The target is a DUF1284 domain-containing protein from a Candidatus Bathyarchaeota archaeon. Its site is a patch of loops and adjoining helices that mixes aromatic and charged side chains. The binder is a 112-residue nanobody, numbered sequentially rather than by an antibody scheme.

Target: MATLKLTNARRARLKAEVSSLRLRGHHLICLNFLKEAFGPRFTELLEDMRKRALSGEEIEVIEGPDEICYACPFFRAGRCLYEEEVADMDRSALEILGLRVGDKVLMEHVRAVLRQKPEELRDFCSDCEFLSTCQPEVEKFLGT

Starting nanobody: EVQLVESGGGLVQAGGSLRLSCVASGITFSSKLMAWYRQPPGNERDWVATIKRDVTAYADSVKGRFTVSRDNAKNTLYLQMNSLEPEDTATYYCWDGKHAIWGQGTLVTVSS

Co-folded model of the target and the binder:
């Protein structure tokens, strides 16, 4: 289906449905807290996606790489160089959140769950290589 | 107390080379994520290079000219800078993502 002839209203509605966010497990958590990484282009991507998520755009939980991964400097030849490690992080994140691949969720729900599980959130972040960047945001989020 | 100390900066002519060092104290470097950033005069801090285990990544502006490496036995991170251009003039900072610290920086000035 190369071309659809639609009214502007139908086109806008269809575009919104097709442009739903798709995030792997640990990005459901980390998008809330990672303010910057790897230079301005990657940081702008994070800001844009965070804004979409916080504005109430529906998120599909996926397995494997997402748009953030495609922009990451460690994503090479169609894969993450650390996919095994990152997939373990995804599994841990989804367990904390009580979610599964294929679920549809709002970031508001994700944030509500994380506020009820402060120790689990801190433990999830404790061995992360971006801890120094994220920890102030996590503590601000938790009200400490 | 954890500290990162950068050194090796200075004045160099365009086309020249410098090797920066970052020595950590109060921690032992690991295979964890370390990076170099730079702040040109009057500008924001920019990402330069990252190393995680034995894999490296570089900003487009330095790719092919700069090389990041580490020597865990000496607890030291390195940045080899070749084919320097005036646009590389900046204060260079070592960064350790886990420990929320930045060093004092080392100034590199590249003259035309």

All structures and outcomes here are computed, not measured, and real binding may differ. The starting nanobody, our first working design, has no reliable modelled position on the target.

## Candidate 1

The p.Lys52Tyr mutant should bind less avidly than the working design. It trades a positive charge in CDR2 for an aromatic ring, but neither version docks convincingly, so contacts offer no explanation. Lys52 stays.

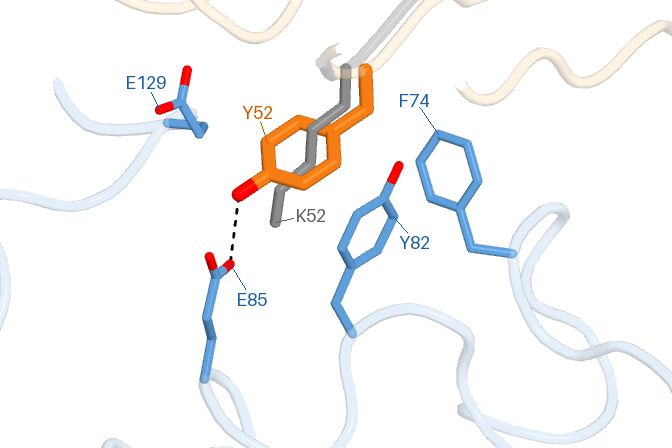
The p.Lys52Tyr change near target Phe74, Tyr82, Glu85 and Glu129, with the old side chain gray, the new one orange and target residues blue. These views use one predicted model apiece and draw its polar contacts as dashes; the text counts only contacts that most of the models share.

## Candidate 2

Together, p.Leu33Tyr in CDR1 and p.Asp96Ser in CDR3 decrease predicted affinity. One adds bulk and the other removes a charge, but there is still no trustworthy complex to interpret. Both are dropped.

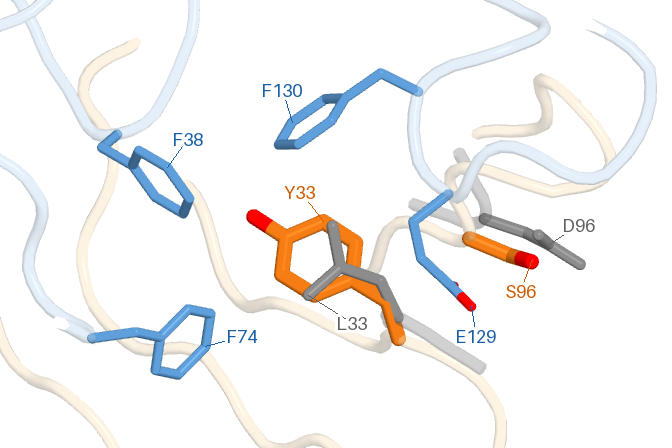
The p.Leu33Tyr and p.Asp96Ser changes with target Phe38, Phe74, Glu129 and Phe130.

## Candidate 3

Checked in silico, p.Thr56Gly looks like a major upgrade. The nanobody now settles into a defined pose, with the Gly56 backbone in CDR2 hydrogen-bonding to target Arg76. Removing the branched side chain may let the loop approach more closely or adopt a shape that threonine resists. This becomes the working design.

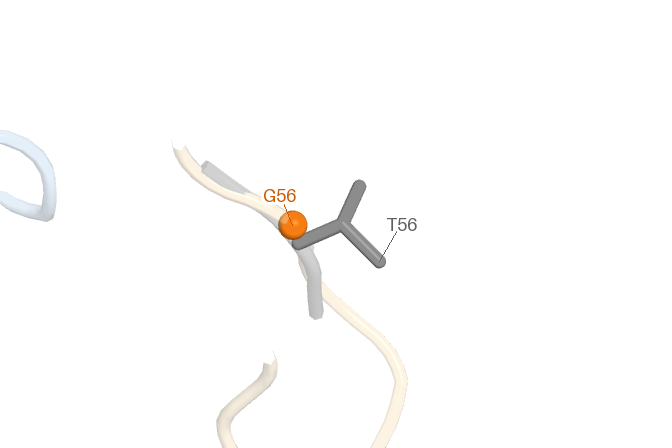
The p.Thr56Gly change, with no target residue near enough to be drawn.

## Candidate 4

When p.Ala57Ser is introduced, the complex is predicted to be much weaker. The methyl of CDR2's Ala57 rests against target Pro73 and Phe74; with serine, the defined pose disappears. A hydroxyl probably pays to shed its water against these nonpolar rings and gains little in return. Ala57 stays.

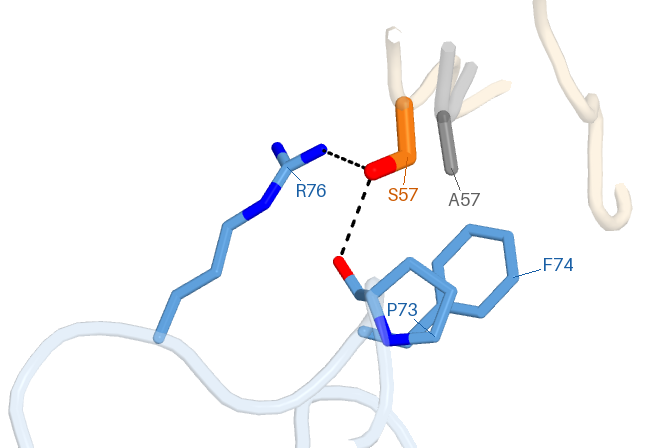
The p.Ala57Ser change beside target Pro73, Phe74 and Arg76.

## Candidate 5

The mutant carrying p.Asp96Glu and p.Ala100Asn, both in CDR3, should bind more avidly. Asp96 only grazes target Ser132, and Glu96 has no lasting contact. Asn100 keeps alanine's packing on Ser132 and adds a hydrogen bond to it through the backbone.

Nearby, binder Lys98 gains main-chain hydrogen bonds with target Glu129 and Ser132 and packs against Leu131. The loop seems better seated, though neither change can be credited alone. Both carry forward.

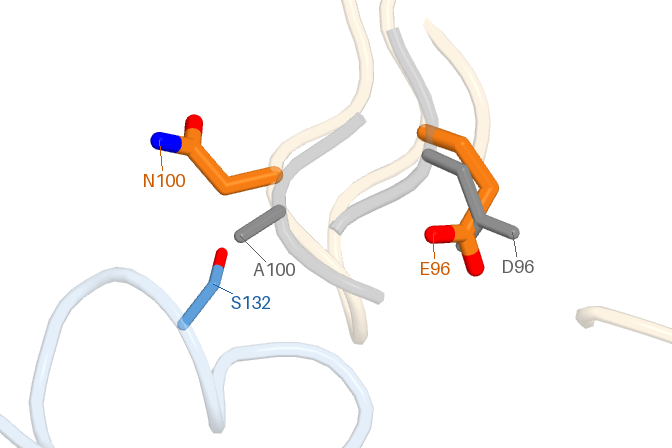
The p.Ala100Asn and p.Asp96Glu changes with target Ser132.

## Candidate 6

Within the binder, p.Arg53Lys and p.Lys98Arg together lower predicted affinity. In CDR2, Lys53 reproduces arginine's packing on target Tyr82 and salt bridge to Glu85. Arg98, however, exchanges lysine's contacts with target Glu129, Leu131 and Ser132 for a hydrogen bond to the Ser126 backbone.

Binder Thr50 also loses its contact with target Phe74, and Asn100 its hydrogen bond. I suspect the broader guanidinium group unseats CDR3. Neither change is kept.

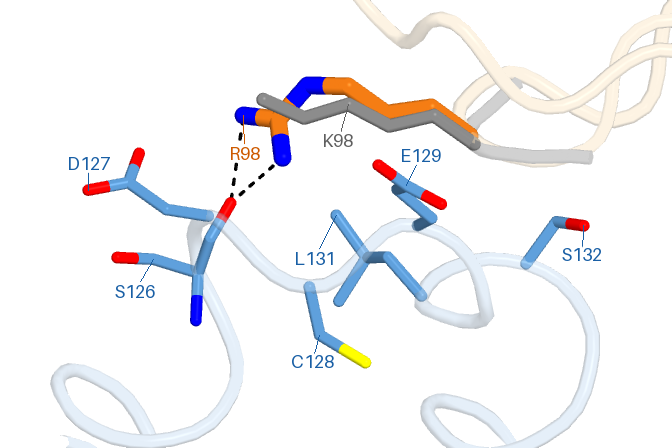
The p.Lys98Arg change beside target Ser126 through Glu129, Leu131 and Ser132.

## Candidate 7

In silico, p.Arg53Asp with p.Lys98Arg looks like a severe downgrade. Arg98 behaves as before, while Asp53 loses the salt bridge to target Glu85 and hardly reaches Tyr82. Only position 53 differs from the previous candidate, so the steeper fall points to aspartate, probably too short and repelled by Glu85. The pair is discarded.

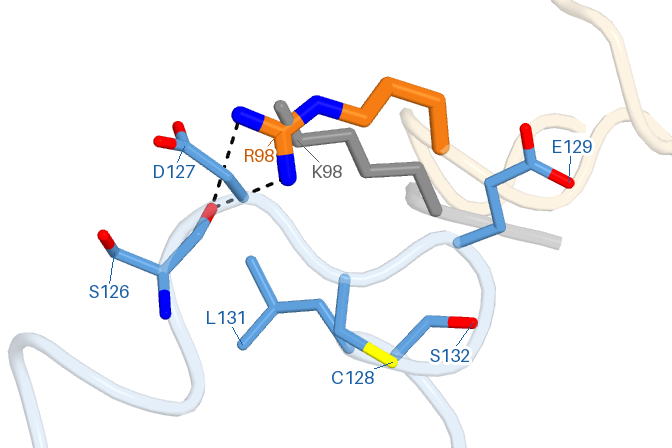
The p.Lys98Arg change in this candidate, with target Ser126 through Glu129, Leu131 and Ser132.

## Candidate 8

With p.His99Tyr, the modelled complex is about as tight as before. Either ring at this CDR3 position merely brushes target Ser132, and binder Asn100 loses its hydrogen bond at no evident cost. His99 stays.

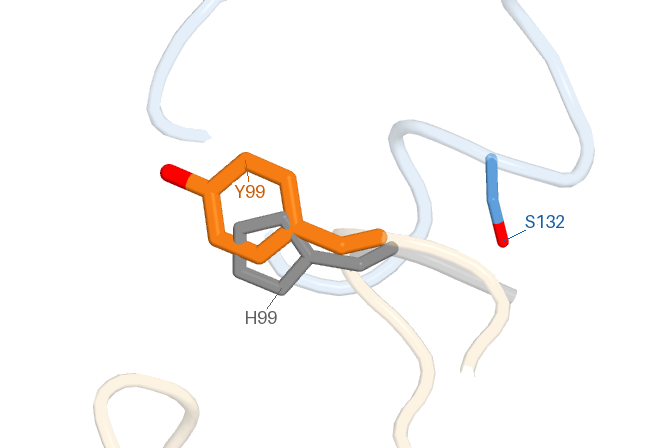
The p.His99Tyr change next to target Ser132.

## Candidate 9

The p.Leu33Met mutant should bind more avidly than the working design. Both residues pack against target Glu129 and Phe130 and make a backbone hydrogen bond to Glu129, while binder Lys98 and Asn100 actually lose hydrogen bonds to Ser132. Flexible, unbranched methionine may fit better, but the contacts do not explain the gain. Met33 carries forward.

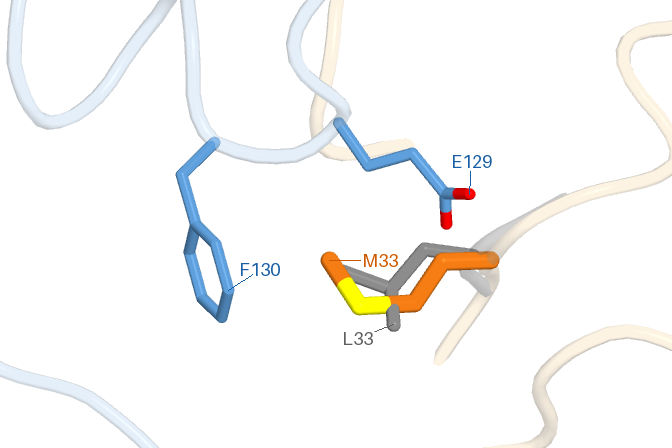
The p.Leu33Met change against target Glu129 and Phe130.

## Candidate 10

Combining p.Met33Gln with p.Gly97Arg in CDR3 decreases predicted affinity. Gln33 adds a hydrogen bond to target Glu129 but gives up Phe130. Arg97 keeps a backbone bond to target Ser132 and reaches much further than glycine, forming a salt bridge with Glu36, hydrogen-bonding to Thr133 and the Ala37 backbone, and packing on Glu129 and Phe130.

Binder Lys98 regains its main-chain bond to target Ser132 but loses a salt bridge to Asp127. The new polar contacts may not repay the cost of burying polar groups. Both changes are dropped.

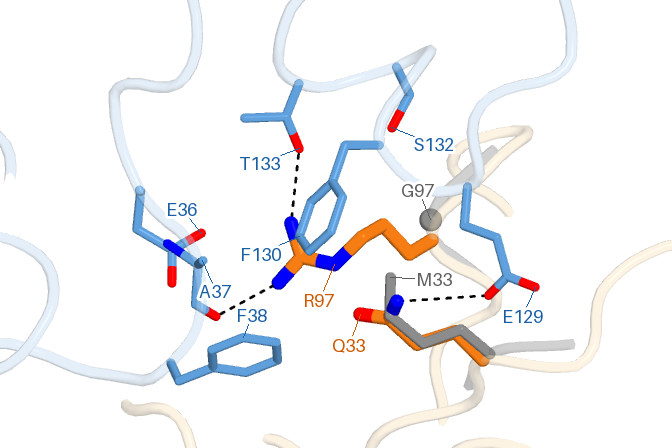
The p.Gly97Arg and p.Met33Gln changes among target Glu36, Ala37, Phe38, Glu129, Phe130, Ser132 and Thr133.

## Candidate 11

Checked in silico, p.Lys52Arg with p.Asn100Ser looks like a large step down. Arg52 keeps everything lysine has: packing on target Phe74, Tyr82 and Glu129, a backbone bond to Tyr82, and salt bridges to Glu85 and Glu129. Ser100 swaps packing on target Ser132 for a backbone hydrogen bond. So little change in contacts leaves the loss unexplained, and neither change is kept.

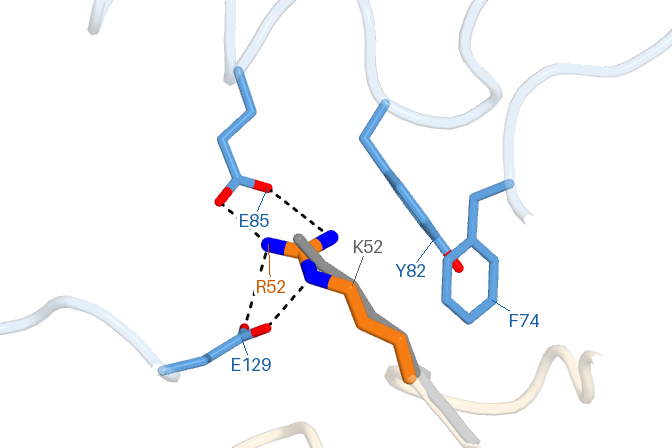
The p.Lys52Arg change among target Phe74, Tyr82, Glu85 and Glu129.

## Candidate 12

When p.Met33Leu and p.Lys52Phe are introduced, the predicted complex is far weaker. Leu33 matches methionine's contacts but undoes an earlier gain. Phe52 preserves the packing and backbone bond yet forfeits both salt bridges, probably a costly loss between two target glutamates.

Binder Lys98 also stops packing on target Asp127 and Leu131. New contacts from binder Ser31, Lys32 and Trp47 do not compensate, and the working design stands.

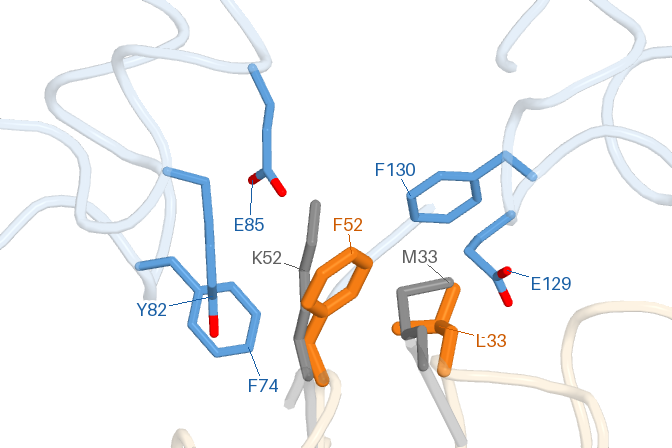
The p.Lys52Phe and p.Met33Leu changes with target Phe74, Tyr82, Glu85, Glu129 and Phe130.

## Candidate 13

The p.Thr50Asp and p.Gly97Asn double mutant should bind far less avidly, and it no longer docks reliably. Before, Thr50 in CDR2 lies against target Phe38 and Phe74, and the Gly97 backbone bonds to Ser132. A carboxylate against two phenyl rings is the likelier problem, although Asn97 may contribute. Both are dropped.

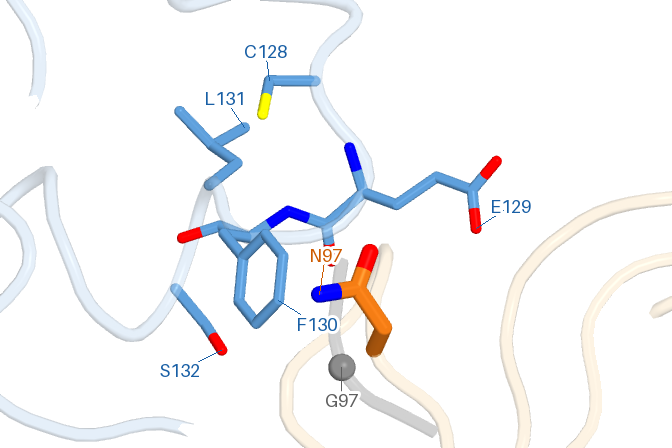
The p.Gly97Asn change, laid onto the earlier design's pose, with target Cys128 through Ser132.

## Candidate 14

Within the binder, p.Arg53Lys plus p.Gly97Val increases predicted affinity. Lys53 again preserves the contacts with target Tyr82 and Glu85, and Val97 retains one of glycine's two backbone bonds to Ser132. Binder Lys98 gives up its salt bridge to target Asp127 but gains packing on Cys128 and Glu129 and a hydrogen bond to the Ser126 backbone.

Valine may stiffen CDR3 in a useful shape, though its effect is not isolated. Both changes carry forward.

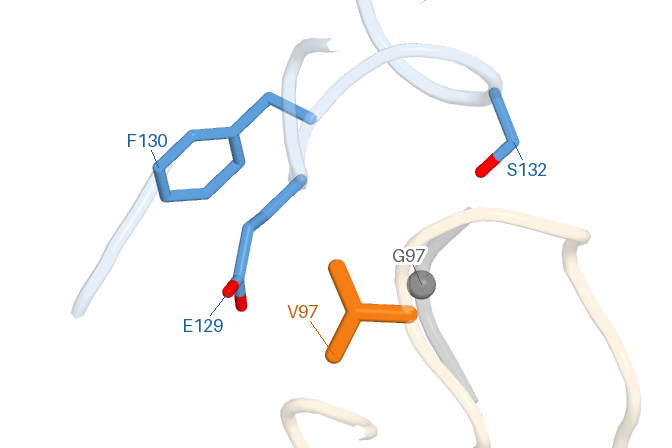
The p.Gly97Val change near target Glu129, Phe130 and Ser132.

## Candidate 15

In silico, p.Gly56Tyr with p.Lys98Asp looks like a steep downgrade, leaving no dependable pose. Tyrosine restores bulk where the Gly56 backbone meets target Arg76. Aspartate replaces Lys98, which lies along target Ser126 to Ser132, and brings negative charge toward Asp127 and Glu129. Either could be enough, and neither is kept.

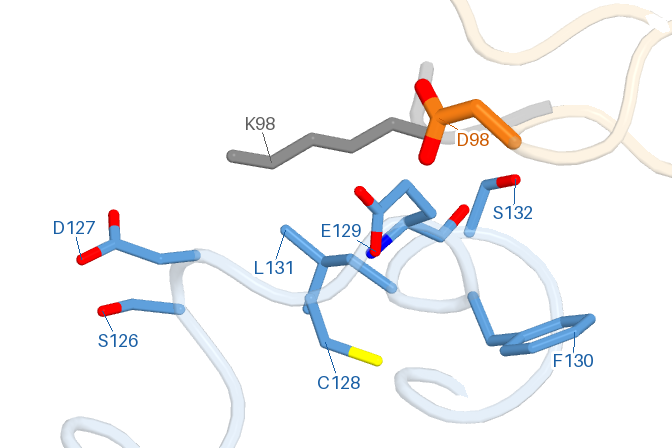
The p.Lys98Asp change beside target Ser126 through Ser132.

## Candidate 16

With p.Ala57Tyr and p.His99Leu, the complex is expected to be much weaker. Leu99, like histidine, only skims target Ser132. Tyr57 extends alanine's contacts with target Pro73 and Phe74 to Arg76, Leu81 and Tyr82, hydrogen-bonding to the last.

Binder Met33 gains contact with target Phe74, but Val55 comes away from Phe74 and Leu81, and Lys52 stops packing on Glu129. The large ring plausibly displaces its CDR2 neighbours. Both changes are dropped.

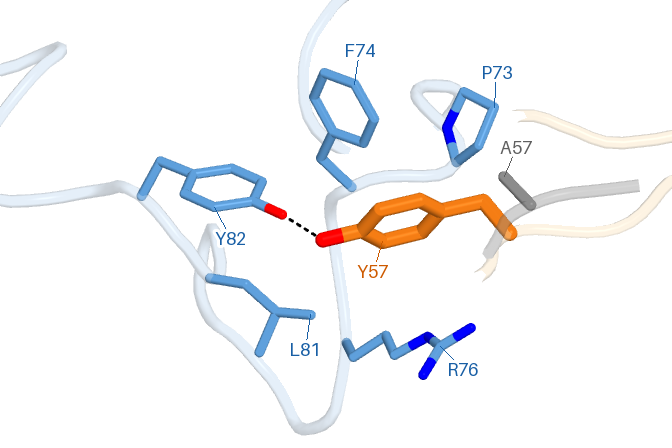
The p.Ala57Tyr change among target Pro73, Phe74, Arg76, Leu81 and Tyr82.

## What the target wants

The best design is candidate 14, which has a confidently modelled interface and is predicted to bind far better than the start. It carries p.Leu33Met, p.Arg53Lys, p.Thr56Gly, p.Asp96Glu, p.Gly97Val and p.Ala100Asn.

Final nanobody: EVQLVESGGGLVQAGGSLRLSCVASGITFSSKMMAWYRQPPGNERDWVATIKKDVGAYADSVKGRFTVSRDNAKNTLYLQMNSLEPEDTATYYCWEVKHNIWGQGTLVTVSS

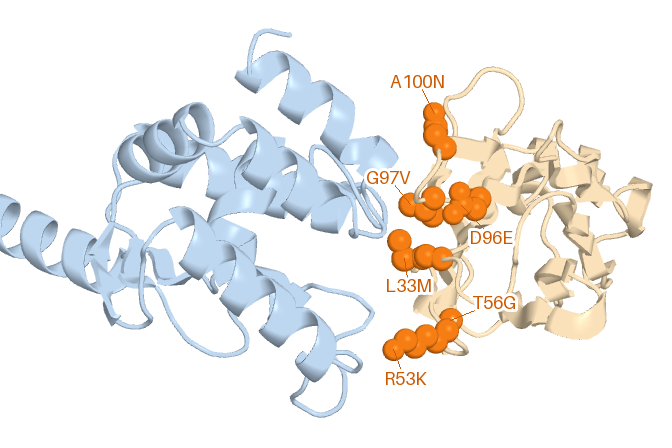
The final complex, with the target pale blue, the binder pale orange and side chains that differ from the start as orange spheres.

The predictions favor a CDR2 with compact, uncharged side chains on the target's nonpolar surface: Thr50 on Phe38 and Phe74, Val55 on Phe74 and Leu81, and Ala57 on Pro73 and Phe74. Glycine at 56 appears central, its backbone bonding to target Arg76. Positive charge suits 52 and 53, where lysines pack on target Tyr82 and pair with Glu85. From the framework, Trp47 covers target Phe38 and Gly39, and Asp60 pairs with Arg41, though neither is varied here.

Along the target's Ser126 to Ser132 stretch, the predictions favor methionine at 33, against Glu129 and Phe130, and lysine at 98, combining packing with main-chain hydrogen bonds. Binder Val97 and Asn100 meet target Ser132, while position 99 seems peripheral.

They argue against a hydroxyl at 57 and acid at 53 and, less directly because the changes come in pairs, against acid at 50 or 98, bulk at 56 or 57, and replacing Lys52 or Lys98 even with arginine. Extra contacts alone do not make a better predicted binder, particularly when they disturb their neighbours.